# A nanobody along a strand of acylphosphatase

An aspartate, flanked in sequence by a valine and a leucine, puts a negative charge in the middle of the strand that this nanobody is modelled to bind. The target is an acylphosphatase from Alphaproteobacteria. All structures and binding outcomes here are computed, and none is measured.

Target sequence: MTCLRVHVHGLVQGVGFRDFLMQSAGHHKLDGWVRNRADGSVEALVSGPTKAVELFVSHATQGPQGAKVSAVDLHNSEPPKDKGFIRRPSI

Starting nanobody: EVQLVESGGGLVQPGRSLTLSCAASGSSIAGADFGWYRQAPGKQRELVAAIDSGGTDYADSVKGRFTISRDNAKNSIYLQMNSLRPEDTALYYCARIFGTTPPVRYWGQGTQVTVSS

Co-folded model of the target and the binder:
């Protein structure tokens, strides 16, 4: 089991990135959340089986059509309190 | 799963030395790229030292004072910091850098170094 805070940098907002990650998380039954940040990045918390989390990160490096990912930063994090993967308000 | 835990920070007087450690788990560090970064209050995070299969590199502000090294047997990366100055005060982070396109960086939580009289 692995829980990561994921920061996706680049041309990543306004291109369907949050929906893309929510679809990936749902397919792999991962818990967490995704949001936009004021600095233009997309931030996610993702928790679940290690291989599934690794696939989520791989999807984040690729992004949806129209995205241009320049870097992905990962931090170990505490798991979310609730089950499910949700969209959080932008900050 | 990759996990990096920094340790060895603390409060020291100018001119003294500290050794920071970055203990890795979840995979071997052999052949992997690592960096030590620091972030002082109000400043951007900056690369301090890097190590890869081709060697080491350092920020100009620390050359001759800091040394990055790895110990594959202990699965750890080190930063030896000599002749510490007040301007070295910062939160120091170890990062594993995957050479993918785009790069993926895996960060530790950091260890505080404070250099003060």
């Amino acid at each position: 089991m692995t829980c990561l805070r994921v920061h996706v940098h680049g041309l990543v907002q306004g291109v369907g990135f949050r929906d893309f990650l929510m679809q990936s998380a749902g397919h792999h039954k991962l818990d967490g959340w995704v949001r936009n940040r004021a600095d233009g990045s997309v931030e996610a918390l993702v928790s679940g089986p290690t291989k599934a989390v690794e696939l989520f990160v791989s999807h984040a490096t690729q992004g949806p059509q129209g995205a241009k990912v320049s870097a992905v930063d990962l931090h170990n994090s505490e798991p979310p309190k609730d089950k499910g993967f949700i969209r959080r308000p932008s900050i | 799963e990759v996990q990096l835990v920094e340790s060895g920070g603390g409060l020291v007087q100018p001119g003294r030395s500290l050794t920071l450690s970055c203990a890795a788990s979840g995979s071997s560090i052999a052949g992997a790229d690592f960096g030590w970064y620091r972030q002082a209050p109000g400043k951007q995070r900056e690369l301090v030292a890097a190590i890869d299969s081709g060697g080491t590199d350092y920020a100009d502000s620390v050359k001759g004072r800091f040394t990055i090294s790895r110990d594959n047997a202990k699965n750890s990366i080190y930063l030896q910091m000599n002749s510490l100055r007040p301007e070295d005060t910062a939160l120091y982070y170890c990062a594993r850098i995957f050479g993918t396109t785009p790069p993926v960086r895996y960060w530790g939580q950091g260890t505080q170094v404070t250099v003060s009289s």

Numbering runs sequentially along each chain and follows no antibody scheme. In the starting model, the binder's third hypervariable loop, CDR3, lies alongside the target strand. Binder residues Pro103, Arg105 and Trp107 make backbone hydrogen bonds with the stretch from target Val72 to Leu74, much as neighbouring strands pair in a sheet. The aspartate, target Asp73, lies within that stretch.

## The nonpolar contacts of CDR3

Trial 1 puts histidine in place of the binder's Val104, and predicted binding deteriorates sharply versus the starting design. Valine rests against target Leu74, whereas the histidine variant cannot be placed reliably on the target. A larger, more polar ring probably suits this nonpolar surface poorly. Valine stays.

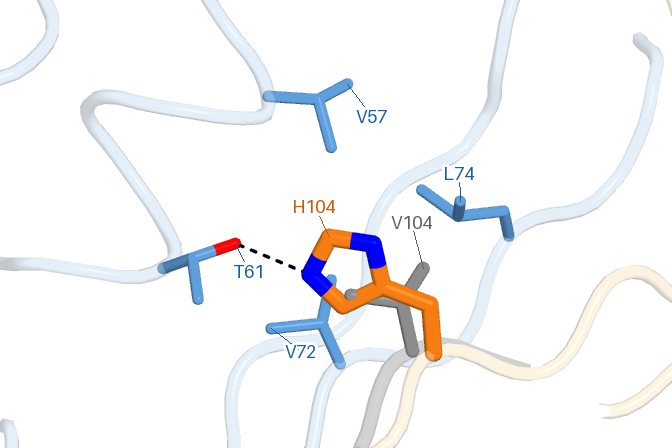
Histidine (orange) in place of binder Val104 (gray), with target Val57, Thr61, Val72 and Leu74 in blue. The close-ups each come from a single predicted structure, whose polar contacts are dashed; only those that persist from model to model count as bonds in the text.

In trial 2, with leucine in place of binder Pro102, the interface is predicted to bind far worse. Proline nestles against target Thr61, Val69 and Ser70, and with leucine no dependable arrangement emerges. Leucine is also nonpolar, so the missing feature may be proline's compact shape or its restraint on the backbone. Proline is retained.

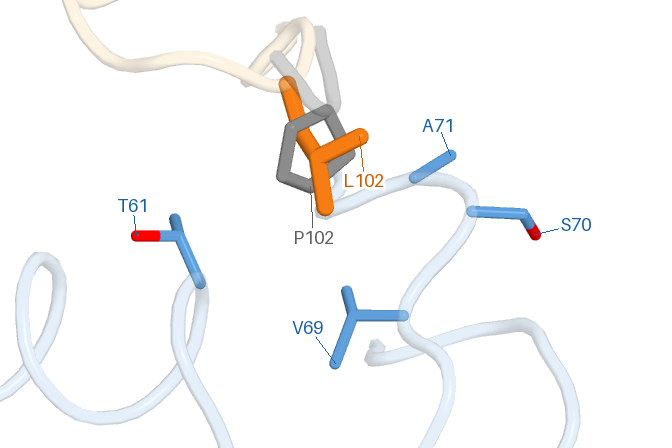
Leucine in place of binder Pro102, with target Thr61, Val69, Ser70 and Ala71.

With tryptophan in place of its Tyr106, the binder of trial 3 is predicted to outperform the starting design. Either ring lies against target Leu4, Leu74 and Asn76, and either residue hydrogen bonds to Asn76. The partners are unchanged, though the broader indole may cover the leucines more fully. This becomes the best design so far, and Trp106 is carried forward.

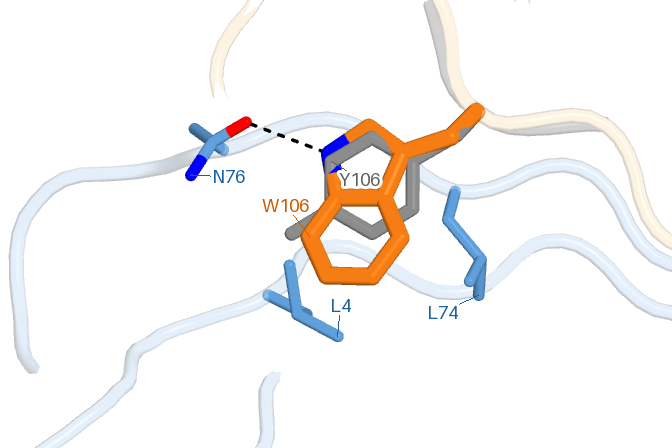
Tryptophan in place of binder Tyr106, with target Leu4, Leu74 and Asn76.

## Along the paired strands

Trial 4 puts asparagine in place of binder Arg105, and computed binding falls far below that of the best design so far. Arginine pairs its backbone with target Val72 and Leu74 and forms a salt bridge with Asp73. Asparagine keeps the backbone bonds but, being neutral, loses the bridge, which suggests that the charge pair matters. Arginine stays.

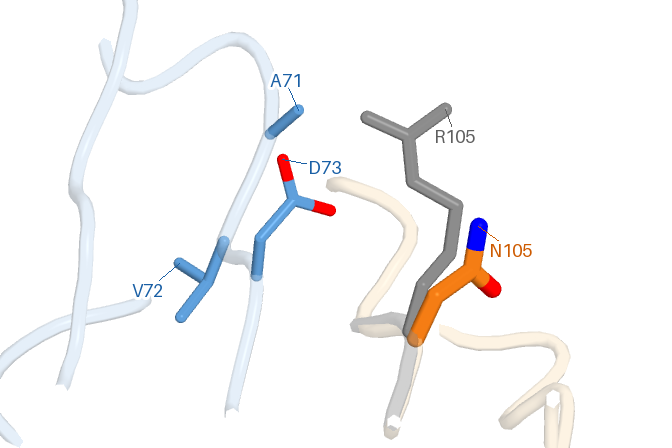
Asparagine in place of binder Arg105, with target Ala71, Val72 and Asp73.

For trial 5, with leucine in place of binder Arg105, the modelled interface binds much worse. Leucine has no charge to offer target Asp73, and the variant's position is too uncertain to tell whether the backbone pairing survives. The mutation is dropped.

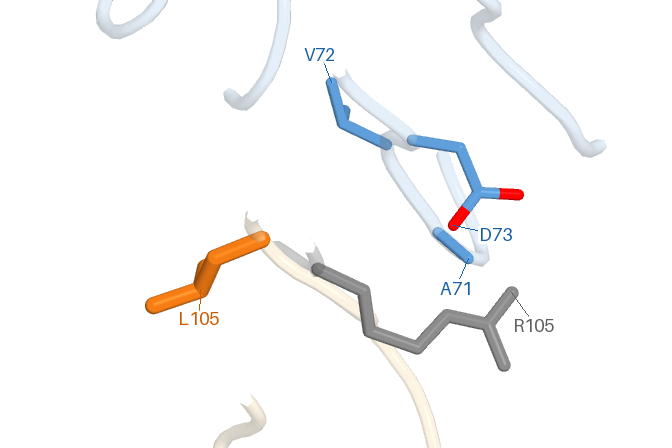
Leucine in place of binder Arg105, overlaid on the earlier design's pose, with target Ala71, Val72 and Asp73.

With valine in place of its Trp106 in trial 6, the binder is expected to underperform the best design so far by a wide margin. Tryptophan spans target Leu4, Leu74 and Asn76, while valine yields no trustworthy complex. A short side chain probably cannot cover the surface that either aromatic ring reaches, and tryptophan remains.

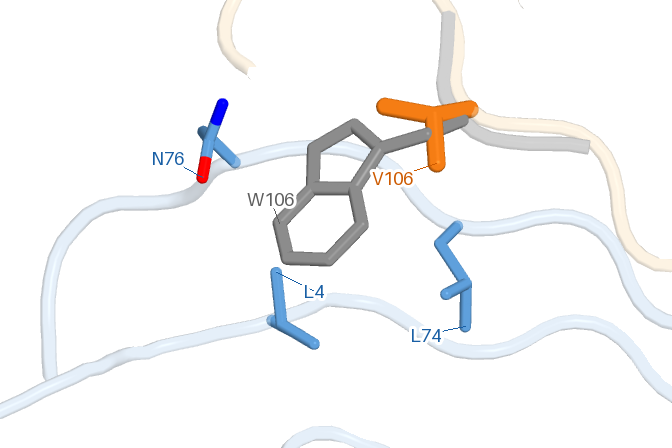
Valine in place of binder Trp106, with target Leu4, Leu74 and Asn76.

Trial 7 has aspartate in place of binder Pro103, and predicted binding deteriorates greatly. The backbone hydrogen bond to target Val72 is present before and after, so the contacts do not explain the loss. Proline, which is kept, may help hold the loop in shape.

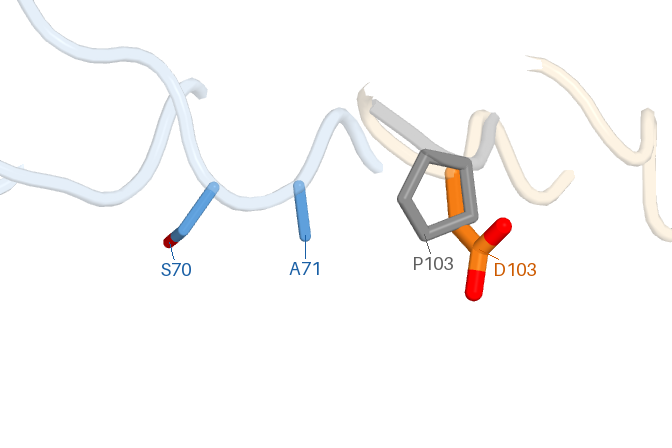
Aspartate in place of binder Pro103, with target Ser70 and Ala71.

In trial 8, alanine in place of binder Val104 gives an interface computed to bind far worse. Valine's contact with target Leu74 gives way to a complex with no well-defined arrangement. Alanine is nonpolar but probably too small to fill the space, and it is not kept.

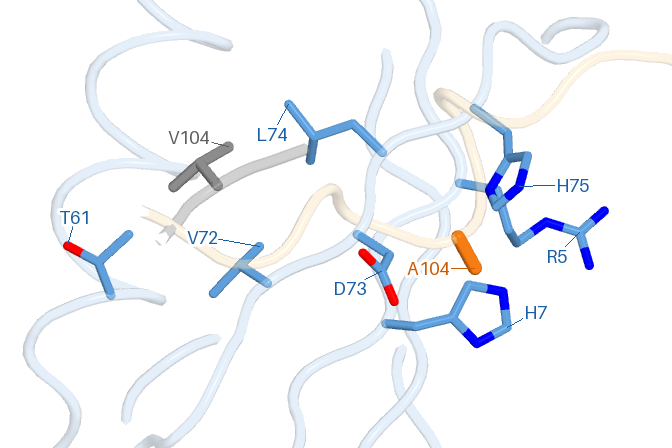
Alanine in place of binder Val104, overlaid on the earlier design's pose, with target residues including Thr61, Val72, Asp73 and Leu74.

With phenylalanine in place of its Val104, the binder of trial 9 falls far short of the best design so far in predicted binding. Where valine sits against target Leu74, the ring finds no reliable fit. Taken with alanine, this suggests that size and shape count as well as nonpolar character. Valine stays.

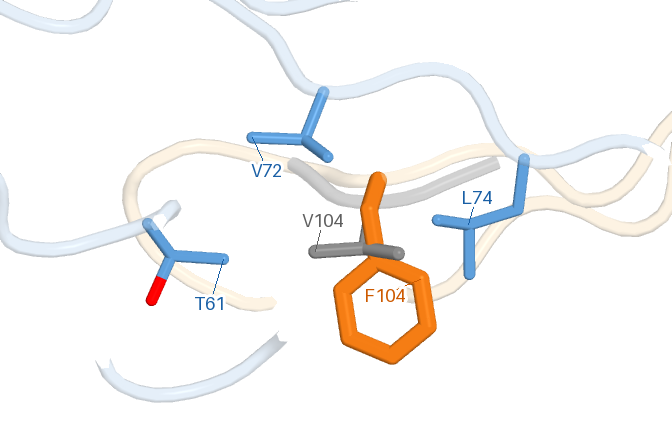
Phenylalanine in place of binder Val104, with target Thr61, Val72 and Leu74.

Trial 10 puts glutamine in place of binder Arg105, and modelled binding weakens severely. Glutamine is fairly long and polar, but it cannot reproduce the salt bridge to target Asp73, and the binder's placement becomes uncertain. Hydrogen-bonding ability seems a poor substitute for charge here, and arginine is retained.

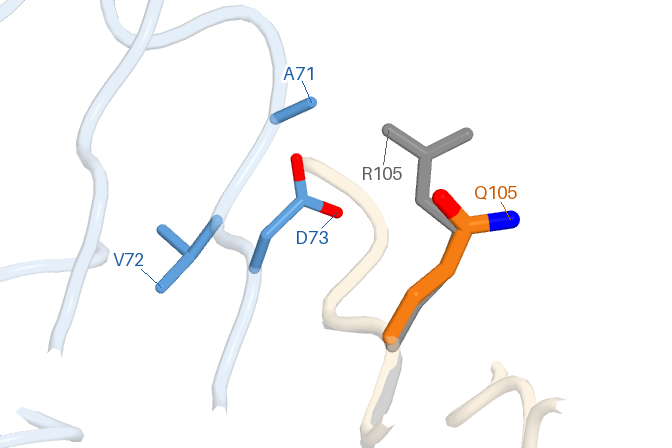
Glutamine in place of binder Arg105, with target Ala71, Val72 and Asp73.

For the trial 11 variant, with tyrosine in place of binder Val104, the interface is predicted to bind much worse. No credible arrangement replaces valine's packing against target Leu74. Like histidine and phenylalanine, tyrosine may be too bulky for this spot, and it is set aside.

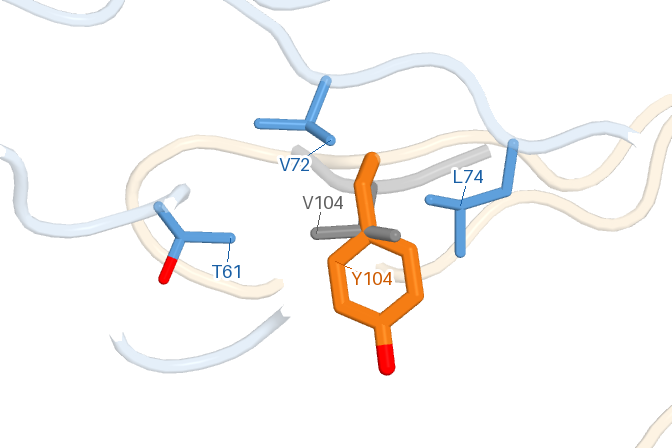
Tyrosine in place of binder Val104, with target Thr61, Val72 and Leu74.

## The surrounding loops and the central strand

With serine in place of Asp52 in its CDR2 loop, the binder of trial 12 is predicted to outperform the best design so far. Neither residue makes a lasting contact with the target, so the contacts offer no explanation. Removing a negative charge might alter the binder's own loops or its overall electrostatics, but that is conjecture. Ser52 is carried forward with Trp106.

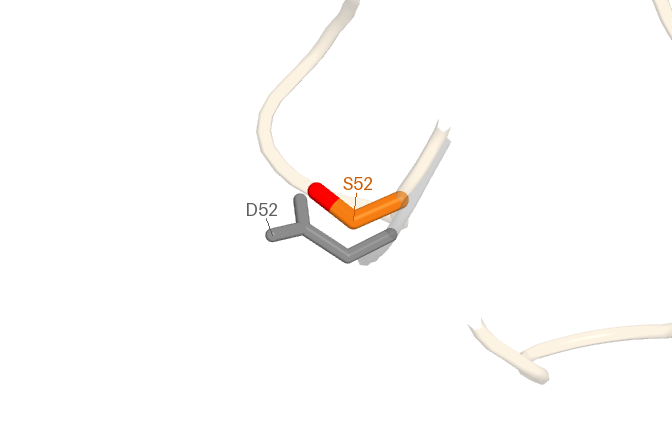
Serine in place of binder Asp52, with no target residue near enough to be drawn.

Trial 13 puts tryptophan in place of binder Arg105, and computed binding deteriorates steeply versus the updated design. Arginine bridges to target Asp73, whereas the tryptophan variant has no dependable placement. The ring that suits position 106 presumably cannot stand in for a positive charge next door. Arginine stays.

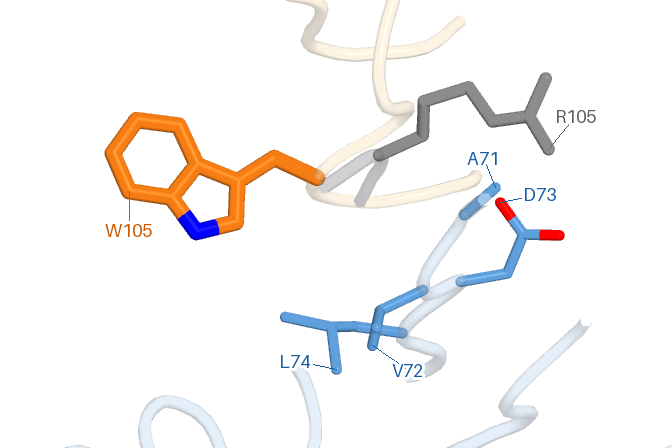
Tryptophan in place of binder Arg105, overlaid on the earlier design's pose, with target Ala71, Val72, Asp73 and Leu74.

Trial 14 repeats tyrosine in place of binder Val104, now with Ser52 present, and the modelled interface again binds far worse. This time the ring can be located, touching target Val72 as well as Leu74, valine's partner. Touching more of the target need not mean fitting it better, and the ring may strain the neighbouring backbone pairing. Valine is kept.

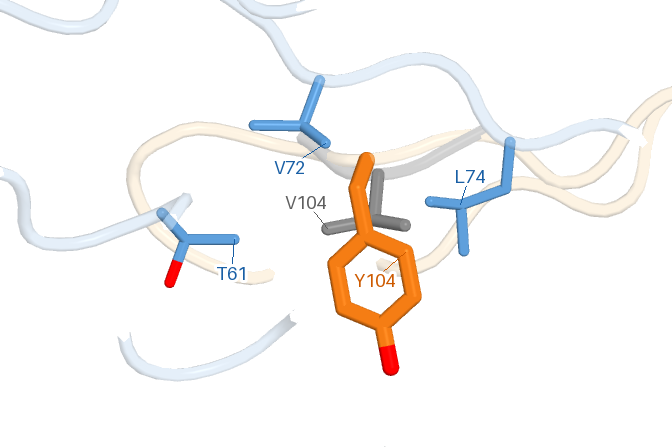
Tyrosine in place of binder Val104, with target Thr61, Val72 and Leu74.

With valine in place of its Arg105 in trial 15, the binder is expected to underperform the best design so far, though less severely than with the other replacements here. The backbone bonds to target Val72 and Leu74 persist, and the salt bridge to Asp73 is lost. Valine's branched side chain favors an extended backbone, which may soften the loss. Arginine remains.

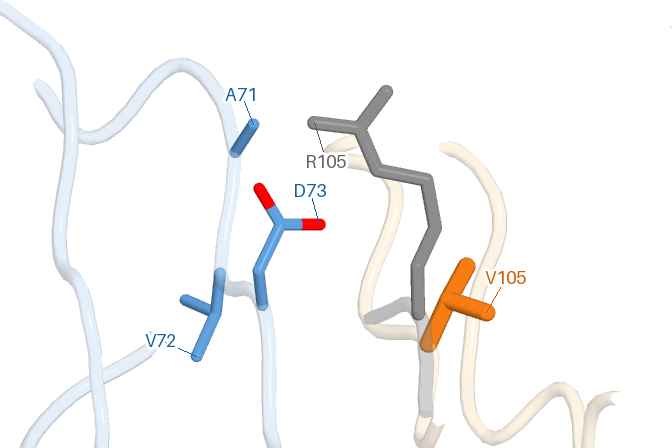
Valine in place of binder Arg105, with target Ala71, Val72 and Asp73.

Trial 16 returns to leucine in place of binder Arg105, this time alongside Ser52, and predicted binding again drops heavily. Target Asp73 loses its charged partner, and the complex cannot be modelled with any certainty. The CDR2 mutation does not appear to make arginine dispensable, and leucine is discarded.

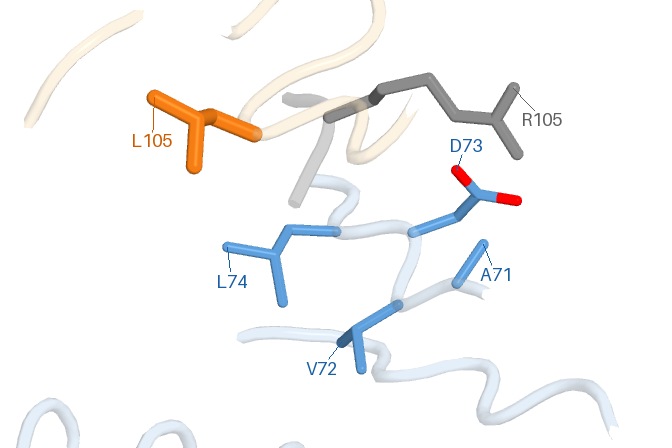
Leucine in place of binder Arg105, overlaid on the earlier design's pose, with target Ala71, Val72, Asp73 and Leu74.

For trial 17, with phenylalanine in place of binder Thr101, the interface is predicted to bind better than that of the best design so far. Neither side chain at this CDR3 position touches the target consistently, but binder Val104 now reaches target Val72 in addition to Leu74. The ring may therefore act indirectly, by adjusting how the loop sits. Phe101 is kept.

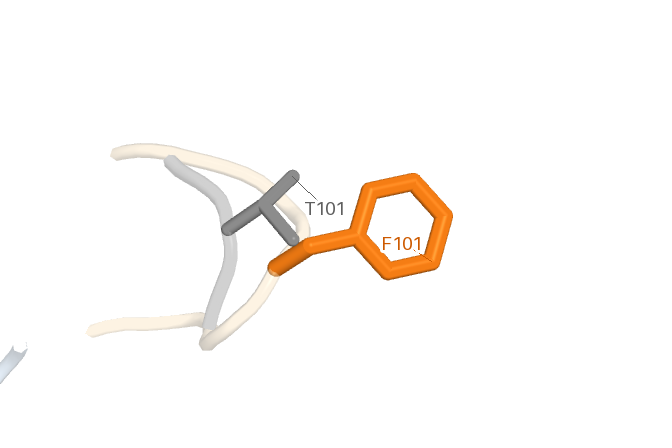
Phenylalanine in place of binder Thr101, with no target residue near enough to be drawn.

## The whole interface

The best design overall carries Ser52, Phe101 and Trp106. Its predicted binding is far better than that of the start, and its interface is modelled with confidence.

Final nanobody: EVQLVESGGGLVQPGRSLTLSCAASGSSIAGADFGWYRQAPGKQRELVAAISSGGTDYADSVKGRFTISRDNAKNSIYLQMNSLRPEDTALYYCARIFGTFPPVRWWGQGTQVTVSS

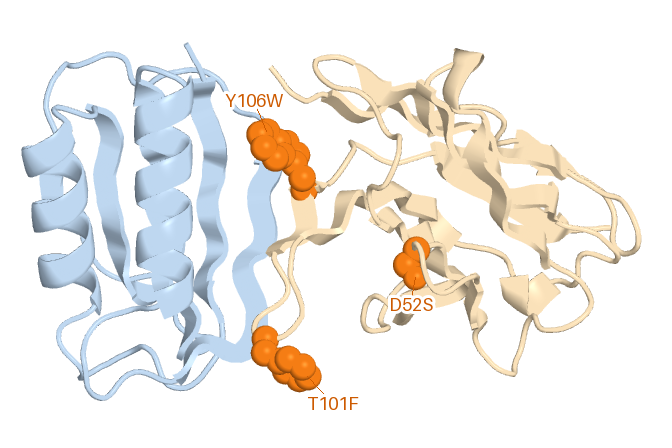
The final complex, with the target in pale blue, the binder in pale orange and the side chains that differ from the start as orange spheres.

The predictions favor a binder that pairs its backbone with target Val72 and Leu74, with positions 102 to 107 carrying the interface. The binder's framework takes part too: Trp107 lies against target Asp73 and His75 and hydrogen bonds to Asp73, Val2 makes a backbone hydrogen bond to target Asn76, and Glu1 sits near the like charge of target Glu54. No trial tests those framework residues.

Within CDR3, the predictions favor proline at 102 and 103, although each is compared with only one alternative. They favor a compact, branched valine at 104 against target Val72 and Leu74, a positive arginine at 105 opposite target Asp73, and a broad aromatic at 106, preferably tryptophan, over target Leu4, Leu74 and Asn76. Away from direct contact, they prefer serine at binder position 52 and phenylalanine at 101. The mutations to avoid, on these predictions, are leucine at 102, aspartate at 103, a ring or a very small side chain at 104, an uncharged residue at 105, and a short side chain at 106.